The target is an ApeI dehydratase-like domain-containing protein from Bacteroidota.

Target sequence: MKIENLYSIDKTDISAGNSYSEEAIFKISLNPESEIFKGHFPGTPVLPGVCTMEIVKDCTESLLKREIIFTRIPQCKFTGMVDPNLDRILEVKITAKNSDDGSITINAVVFAHDSGRAILKFKGYV

Starting binder sequence: QLDFFDFEANDEEFETAANILLFLLKNNPDLREEAKEAVKEMMRITGSEQIKAELRFALDYIERSQ

The predicted pose of the binder on its target:
């Protein structure tokens, strides 16, 4: 509920893949009025890194059409801070690759839409 | 198994590890107890009041979303 007031997924563009790989680009709108930004941090709103990871999880679930749990996260690099008043729109590019052992490798990159500035580079297994 | 590095290497690596632990605490039932203990330890050992504030905020946020 309170997380749902933080952001919304506005648009999804899923590319045709093959039996081993899917790709999608998600457009995310942040809500600068979210209570999260009043607490993080007063006078200086910054999207918490854990929330950026939650956005990646939600986009991954949308792509895979099911709930998921990341069993391992071998890469998670935050490369930029997000002020929701300056970078209100983010883009999430997700690539999902199926392995022969049944695991799925998720690669995600989060960008600020207007500037193209990289925010998060992520790799996880499902 | 959590796959983390030396927490005292630098503040950026410490913050990254903290966000991963908080995410796992919220989203991974099998690692939840281990992740929670790791976050408590990070709050104890950090010399940064900003990092303590970030961890405290994130723990409260996670508890309210469960």

Every structure and binding outcome here comes from computation, and none from measurement.

Is L24G predicted to harm or help the complex with the target?

Result: Harm, and severely. Binder Leu24, in helix 1, only grazes target Ile73, yet with glycine no reliable pose emerges. So small a contact hardly explains this; flexible glycine may instead weaken the helix or the binder's own packing.

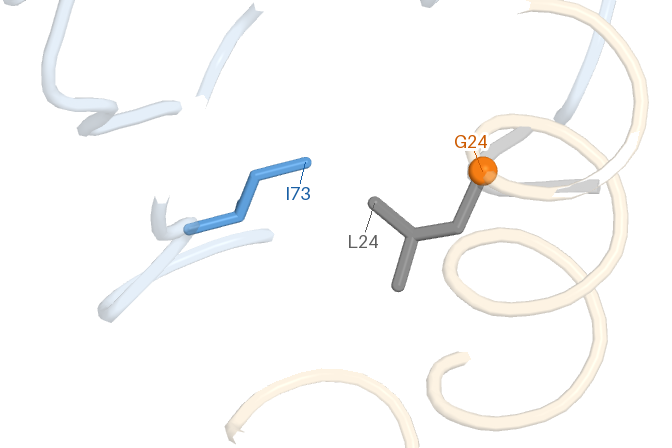
L24G beside target Ile73, with the old side chain gray, the new one orange and target residues blue. Dashes in these pictures mark polar contacts in a single prediction; only those that persist from model to model count as bonds in the text.

Is predicted binding diminished in the N27L+E54H mutant?

Result: Yes, greatly. Binder Asn27, in helix 1, hydrogen-bonds to target Glu54 and rests against target Lys57, while the binder's own Glu54, in helix 3, lies against target Phe41. The mutant cannot be placed with confidence. Leucine cannot supply that hydrogen bond, but either substitution could be responsible.

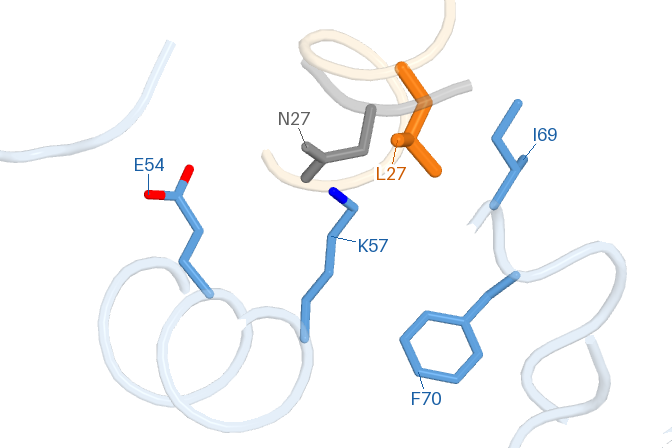
N27L with target Glu54, Lys57, Ile69 and Phe70.

What's the predicted binding verdict on N28R?

Result: Indifferent, with no real change. Asn28, in a binder loop, hydrogen-bonds to the backbone of target Phe70, and arginine does the same. Its extra length and charge bring no new partner.

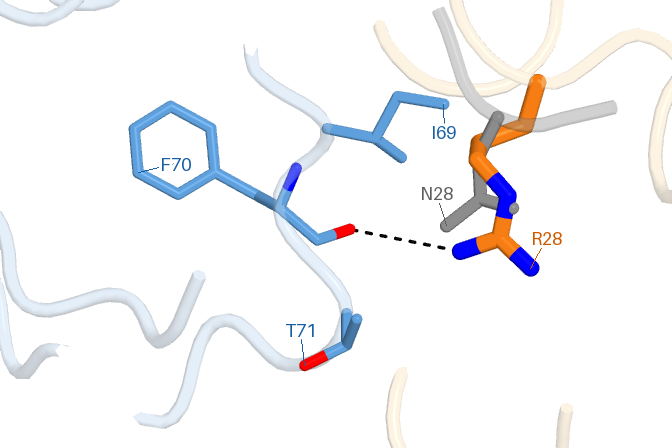
N28R with target Ile69, Phe70 and Thr71.

Does E12D+F57I improve predicted recognition of the target?

Result: No, recognition worsens sharply, leaving no dependable pose. Binder Glu12, in helix 1, has no steady target contact, whereas Phe57, in helix 3, packs against target Ile36, Gly39 and His40. Losing that broad ring is the likelier cause, though the two substitutions are not tested separately.

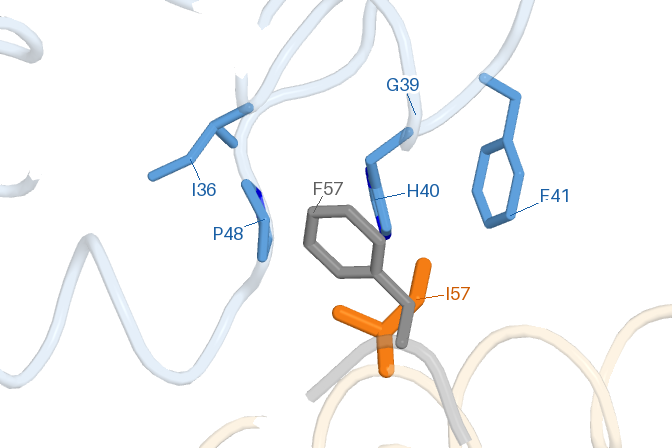
F57I, laid onto the earlier design's pose, with target Ile36, Gly39, His40, Phe41 and Pro48.

Is the K26Q+S65M mutant expected to be a worse binder than the working design?

Result: Yes, it is predicted to bind worse. Binder Lys26, in helix 1, forms a salt bridge with target Glu54. Neutral glutamine instead meets target Ile69 and Phe70, hydrogen-bonding to the latter's backbone. Binder Met65, in helix 3, reaches target Met1, where serine had no steady partner. The pose shifts, and binder Asn27 and Asn28 lose their hydrogen bonds to the target. The new contacts apparently fail to repay these losses.

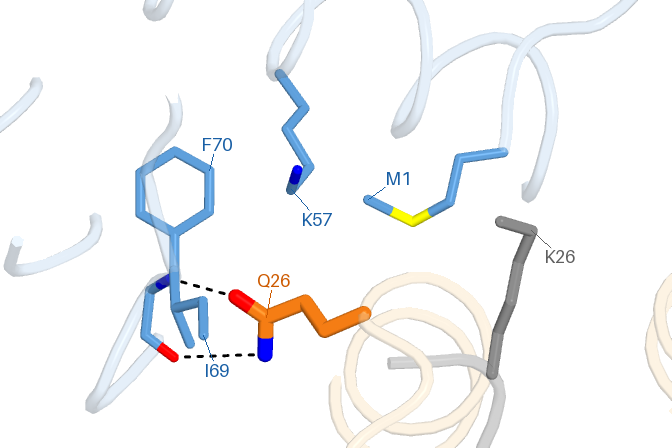
K26Q, with the old binder laid onto the new pose, near target Met1, Lys57, Ile69 and Phe70.

How does P29G rate as a modification to predicted binding?

Result: Very harmful, most likely. Binder Pro29, in helix 2, just brushes target Ile69, and the glycine mutant has no convincing pose. The contacts offer little explanation, but proline's rigidity may help position the neighboring loop.

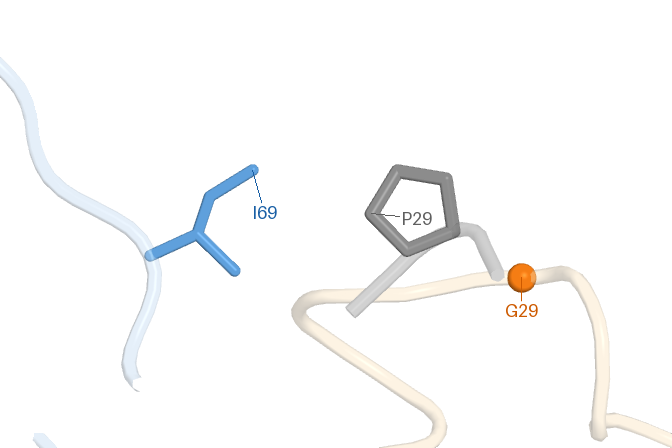
P29G beside target Ile69.

Is L22Q harmful or helpful to the modelled complex?

Result: Strongly harmful. Binder Leu22, in helix 1, makes a hydrophobic contact with target Val50. With glutamine, the binder's placement becomes uncertain, suggesting that a polar group is poorly suited to this nonpolar spot.

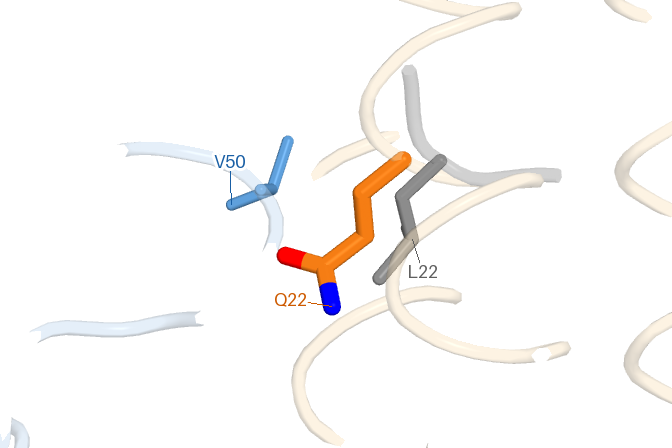
L22Q beside target Val50.

Is computed binding diminished in the I20V+Y61Q mutant?

Result: No, it is greatly enhanced, and this mutant becomes the working design. In binder helix 1, Ile20 touches target Cys76, while the smaller Val20 touches both Cys76 and Met53. In helix 3, Tyr61 lies against target Ile3 and Ile36, whereas Gln61 meets Met1.

Elsewhere, binder Asn19 gains a hydrogen bond to the backbone of target Gly49 and packs against Val50. Binder Asn27 trades target Glu54 and Lys57 for Ile69, and binder Lys26 loses its packing against target Glu54. Smaller side chains may let helix 1 settle more snugly, but neither substitution can be credited alone.

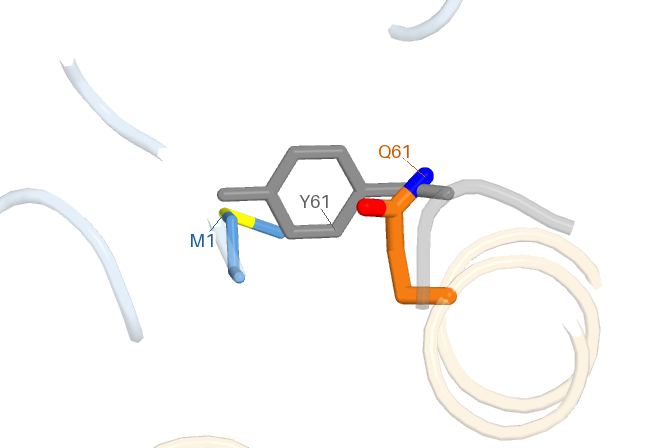
Y61Q, with the old binder laid onto the new pose, beside target Met1.

What's the predicted binding verdict on D3F+E54Y?

Result: Very unfavorable, with much weaker binding expected and no trustworthy pose. Asp3, in a binder loop, makes no lasting target contact. Binder Glu54 now hydrogen-bonds to target His40 as well as touching Phe41. Bulky, uncharged tyrosine may not reproduce that arrangement, although D3F could also contribute.

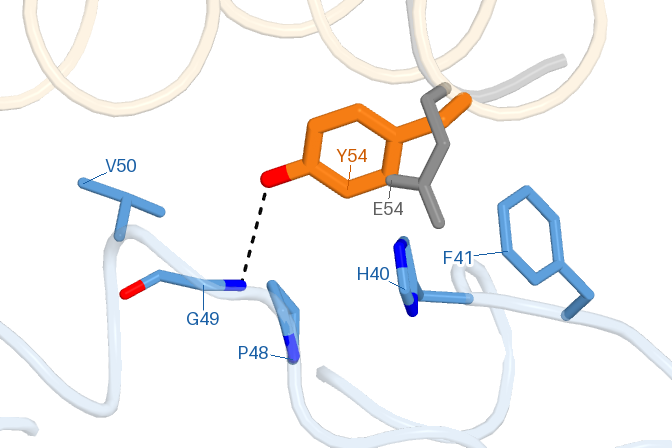
E54Y with target His40, Phe41, Pro48, Gly49 and Val50.

Does N19Y+E54L confer improved recognition of the target in the prediction?

Result: No, recognition is far poorer. Binder Asn19, in helix 1, hydrogen-bonds to the backbone of target Gly49 and Val50. Tyrosine still packs against those residues and Phe78, and adds contact with Pro48 and a hydrogen bond to His40, but loses the backbone bonds. Binder Leu54 gives up glutamate's bond to target His40 and scarcely reaches Phe41. Well-matched polar contacts seem to matter more here than bulk, though the blame cannot be divided.

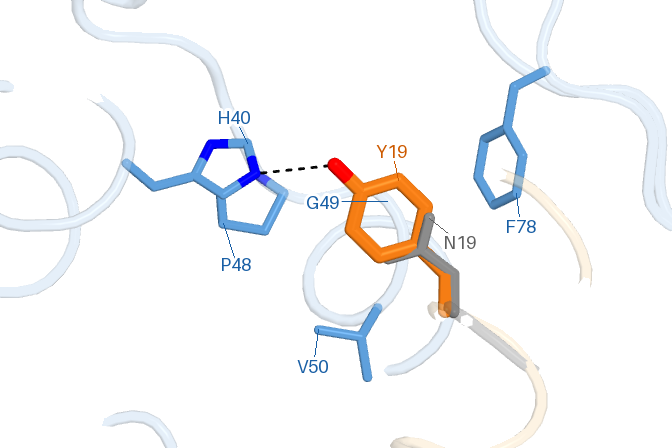
N19Y with target His40, Pro48, Gly49, Val50 and Phe78.

Is the binder expected to be worse after I45H than the working design is?

Result: No, it is predicted to bind about the same. Neither isoleucine nor histidine at this helix 2 position steadily touches the target. Binder Phe57 loses a contact with target Met1, at no evident cost.

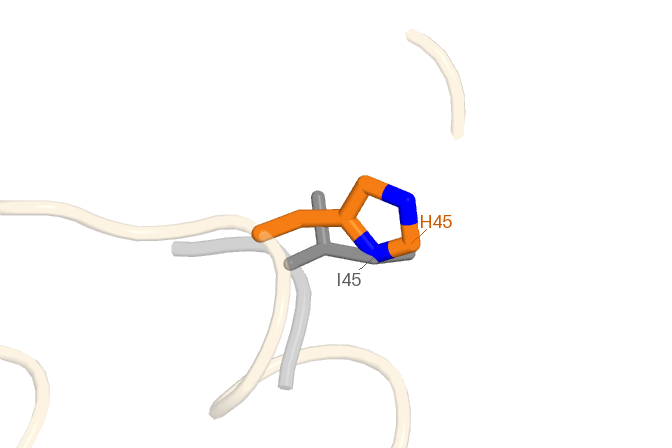
I45H, with no target residue close enough to draw.

How does F57W rate as a modification to predicted binding?

Result: Beneficial, most likely, and the mutant becomes the working design. Binder Phe57 lies against target Met1, Gly39, His40 and Pro48. Tryptophan keeps His40 and Pro48, leaves the other two and reaches Val50. Its larger ring system plausibly covers this partly hydrophobic patch better.

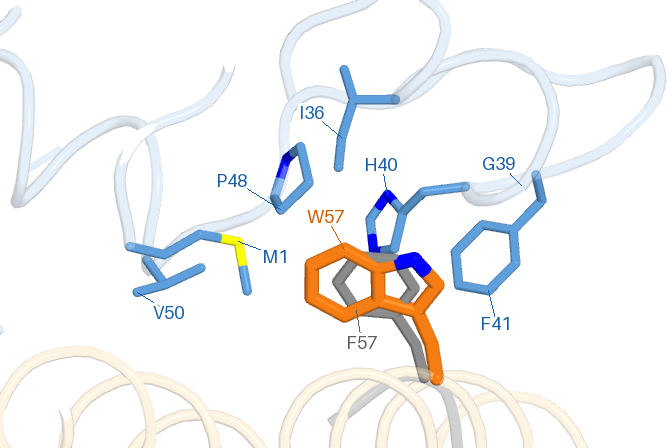
F57W with target Met1, Ile36, Gly39, His40, Phe41, Pro48 and Val50.

Is N10T+E49P predicted to harm or help the complex?

Result: Neither; it is roughly neutral. Binder position 10, in a loop, and position 49, in helix 3, lack steady target contacts before and after. Proline often disrupts helices but appears tolerated here.

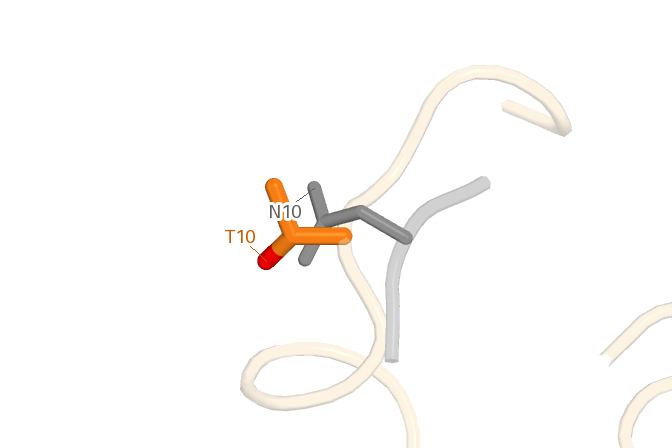
N10T, with no target residue near enough to show.

Is predicted binding diminished in the W57H mutant?

Result: Yes, drastically. Binder Trp57 packs against target His40, Pro48 and Val50, but histidine yields no reliable pose. Its ring is smaller and more polar than that of either tryptophan or phenylalanine, so the site seems to need size and hydrophobicity, beyond aromaticity alone.

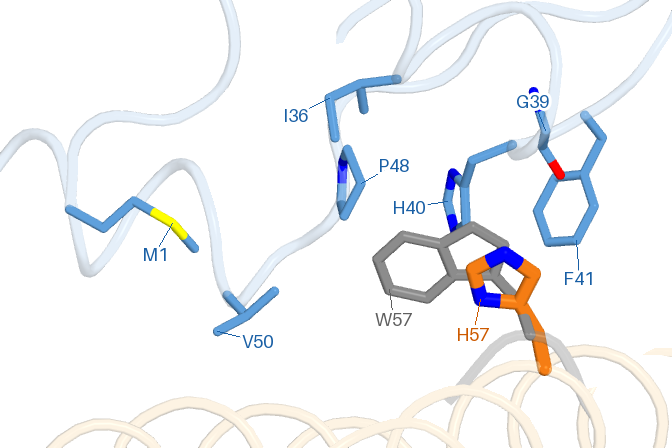
W57H with target Met1, Ile36, Gly39, His40, Phe41, Pro48 and Val50.

What's the computed binding verdict on L22R?

Result: Very unfavorable, with much weaker binding predicted. Binder Arg22 still touches target Val50, as leucine does, so a lost contact is not the explanation. Taken with L22Q, this suggests that a polar or charged side chain is costly beside the valine.

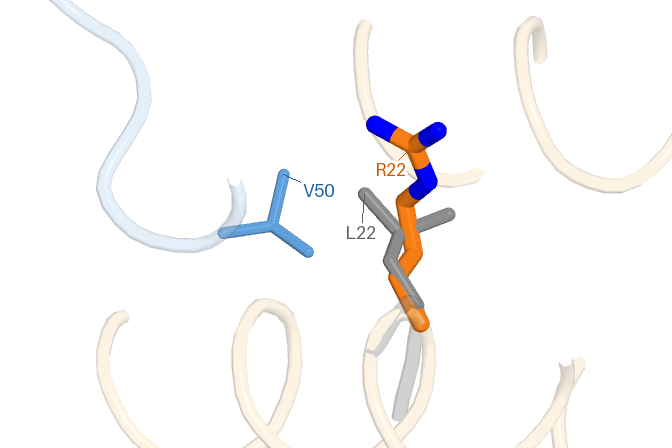
L22R beside target Val50.

Does N28R, tried now on the current working design, improve predicted recognition of the target?

Result: No, recognition is essentially unaffected. In this design, neither asparagine nor arginine at this binder loop position holds a steady target contact, which fits the small effect.

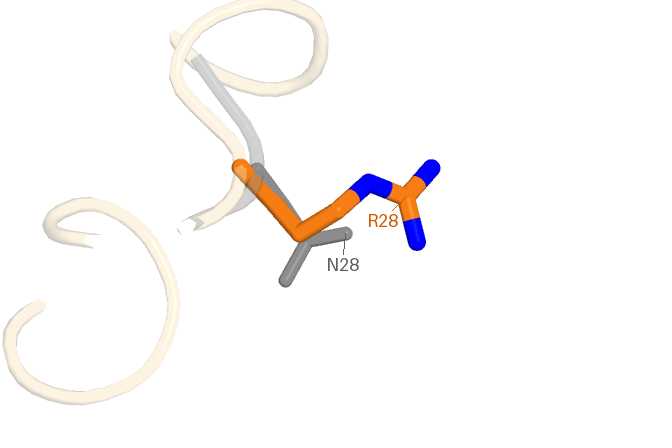
N28R, with no target residue within drawing range.

The best design overall carries I20V+F57W+Y61Q. It is predicted to bind far better than the starting binder, and its interface is modelled with confidence.

Final binder sequence: QLDFFDFEANDEEFETAANVLLFLLKNNPDLREEAKEAVKEMMRITGSEQIKAELRWALDQIERSQ

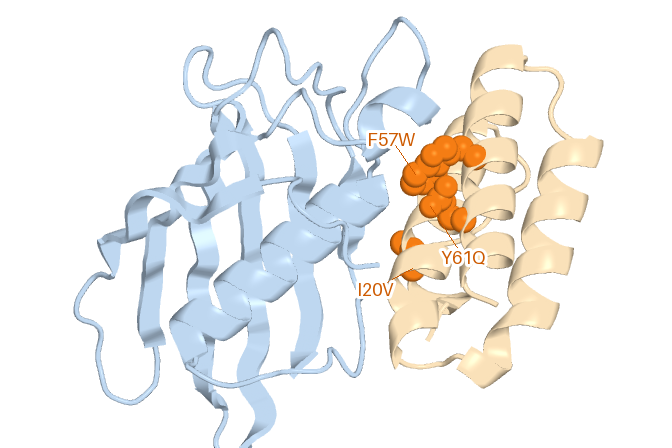
The whole final complex, with the target pale blue, the binder pale orange and side chains that differ from the start as orange spheres.

Against this target, the predictions favor an interface carried by binder helices 1 and 3. In helix 1, they favor a compact polar Asn19 that bonds to the backbone of target Gly49 and Val50, and a hydrophobic Leu22 against Val50. A small nonpolar Val20 sits against target Met53 and Cys76, though its benefit is seen only together with Gln61. Binder Lys26 supplies a positive charge for target Glu54, and binder Asn27 rests on target Ile69. Binder Thr16 meets target Phe78, and binder Phe23 spans target Met53, Glu54, Lys57, Phe70 and Ile73; neither Thr16 nor Phe23 is tested by substitution.

In helix 3, the predictions favor a large hydrophobic ring at position 57, ideally tryptophan, against target His40, Pro48 and Val50. Binder Glu54 hydrogen-bonds to target His40 and, with binder Ala53, packs against target Phe41. Every mutant replacing that glutamate fares badly, although each also carries a second substitution.

The predictions argue against polar or charged residues at binder position 22, histidine at 57, and glycine at 24 or 29, where slight target contact does not make a residue dispensable. The substitutions tried at binder positions 10, 28, 45 and 49 make little predicted difference.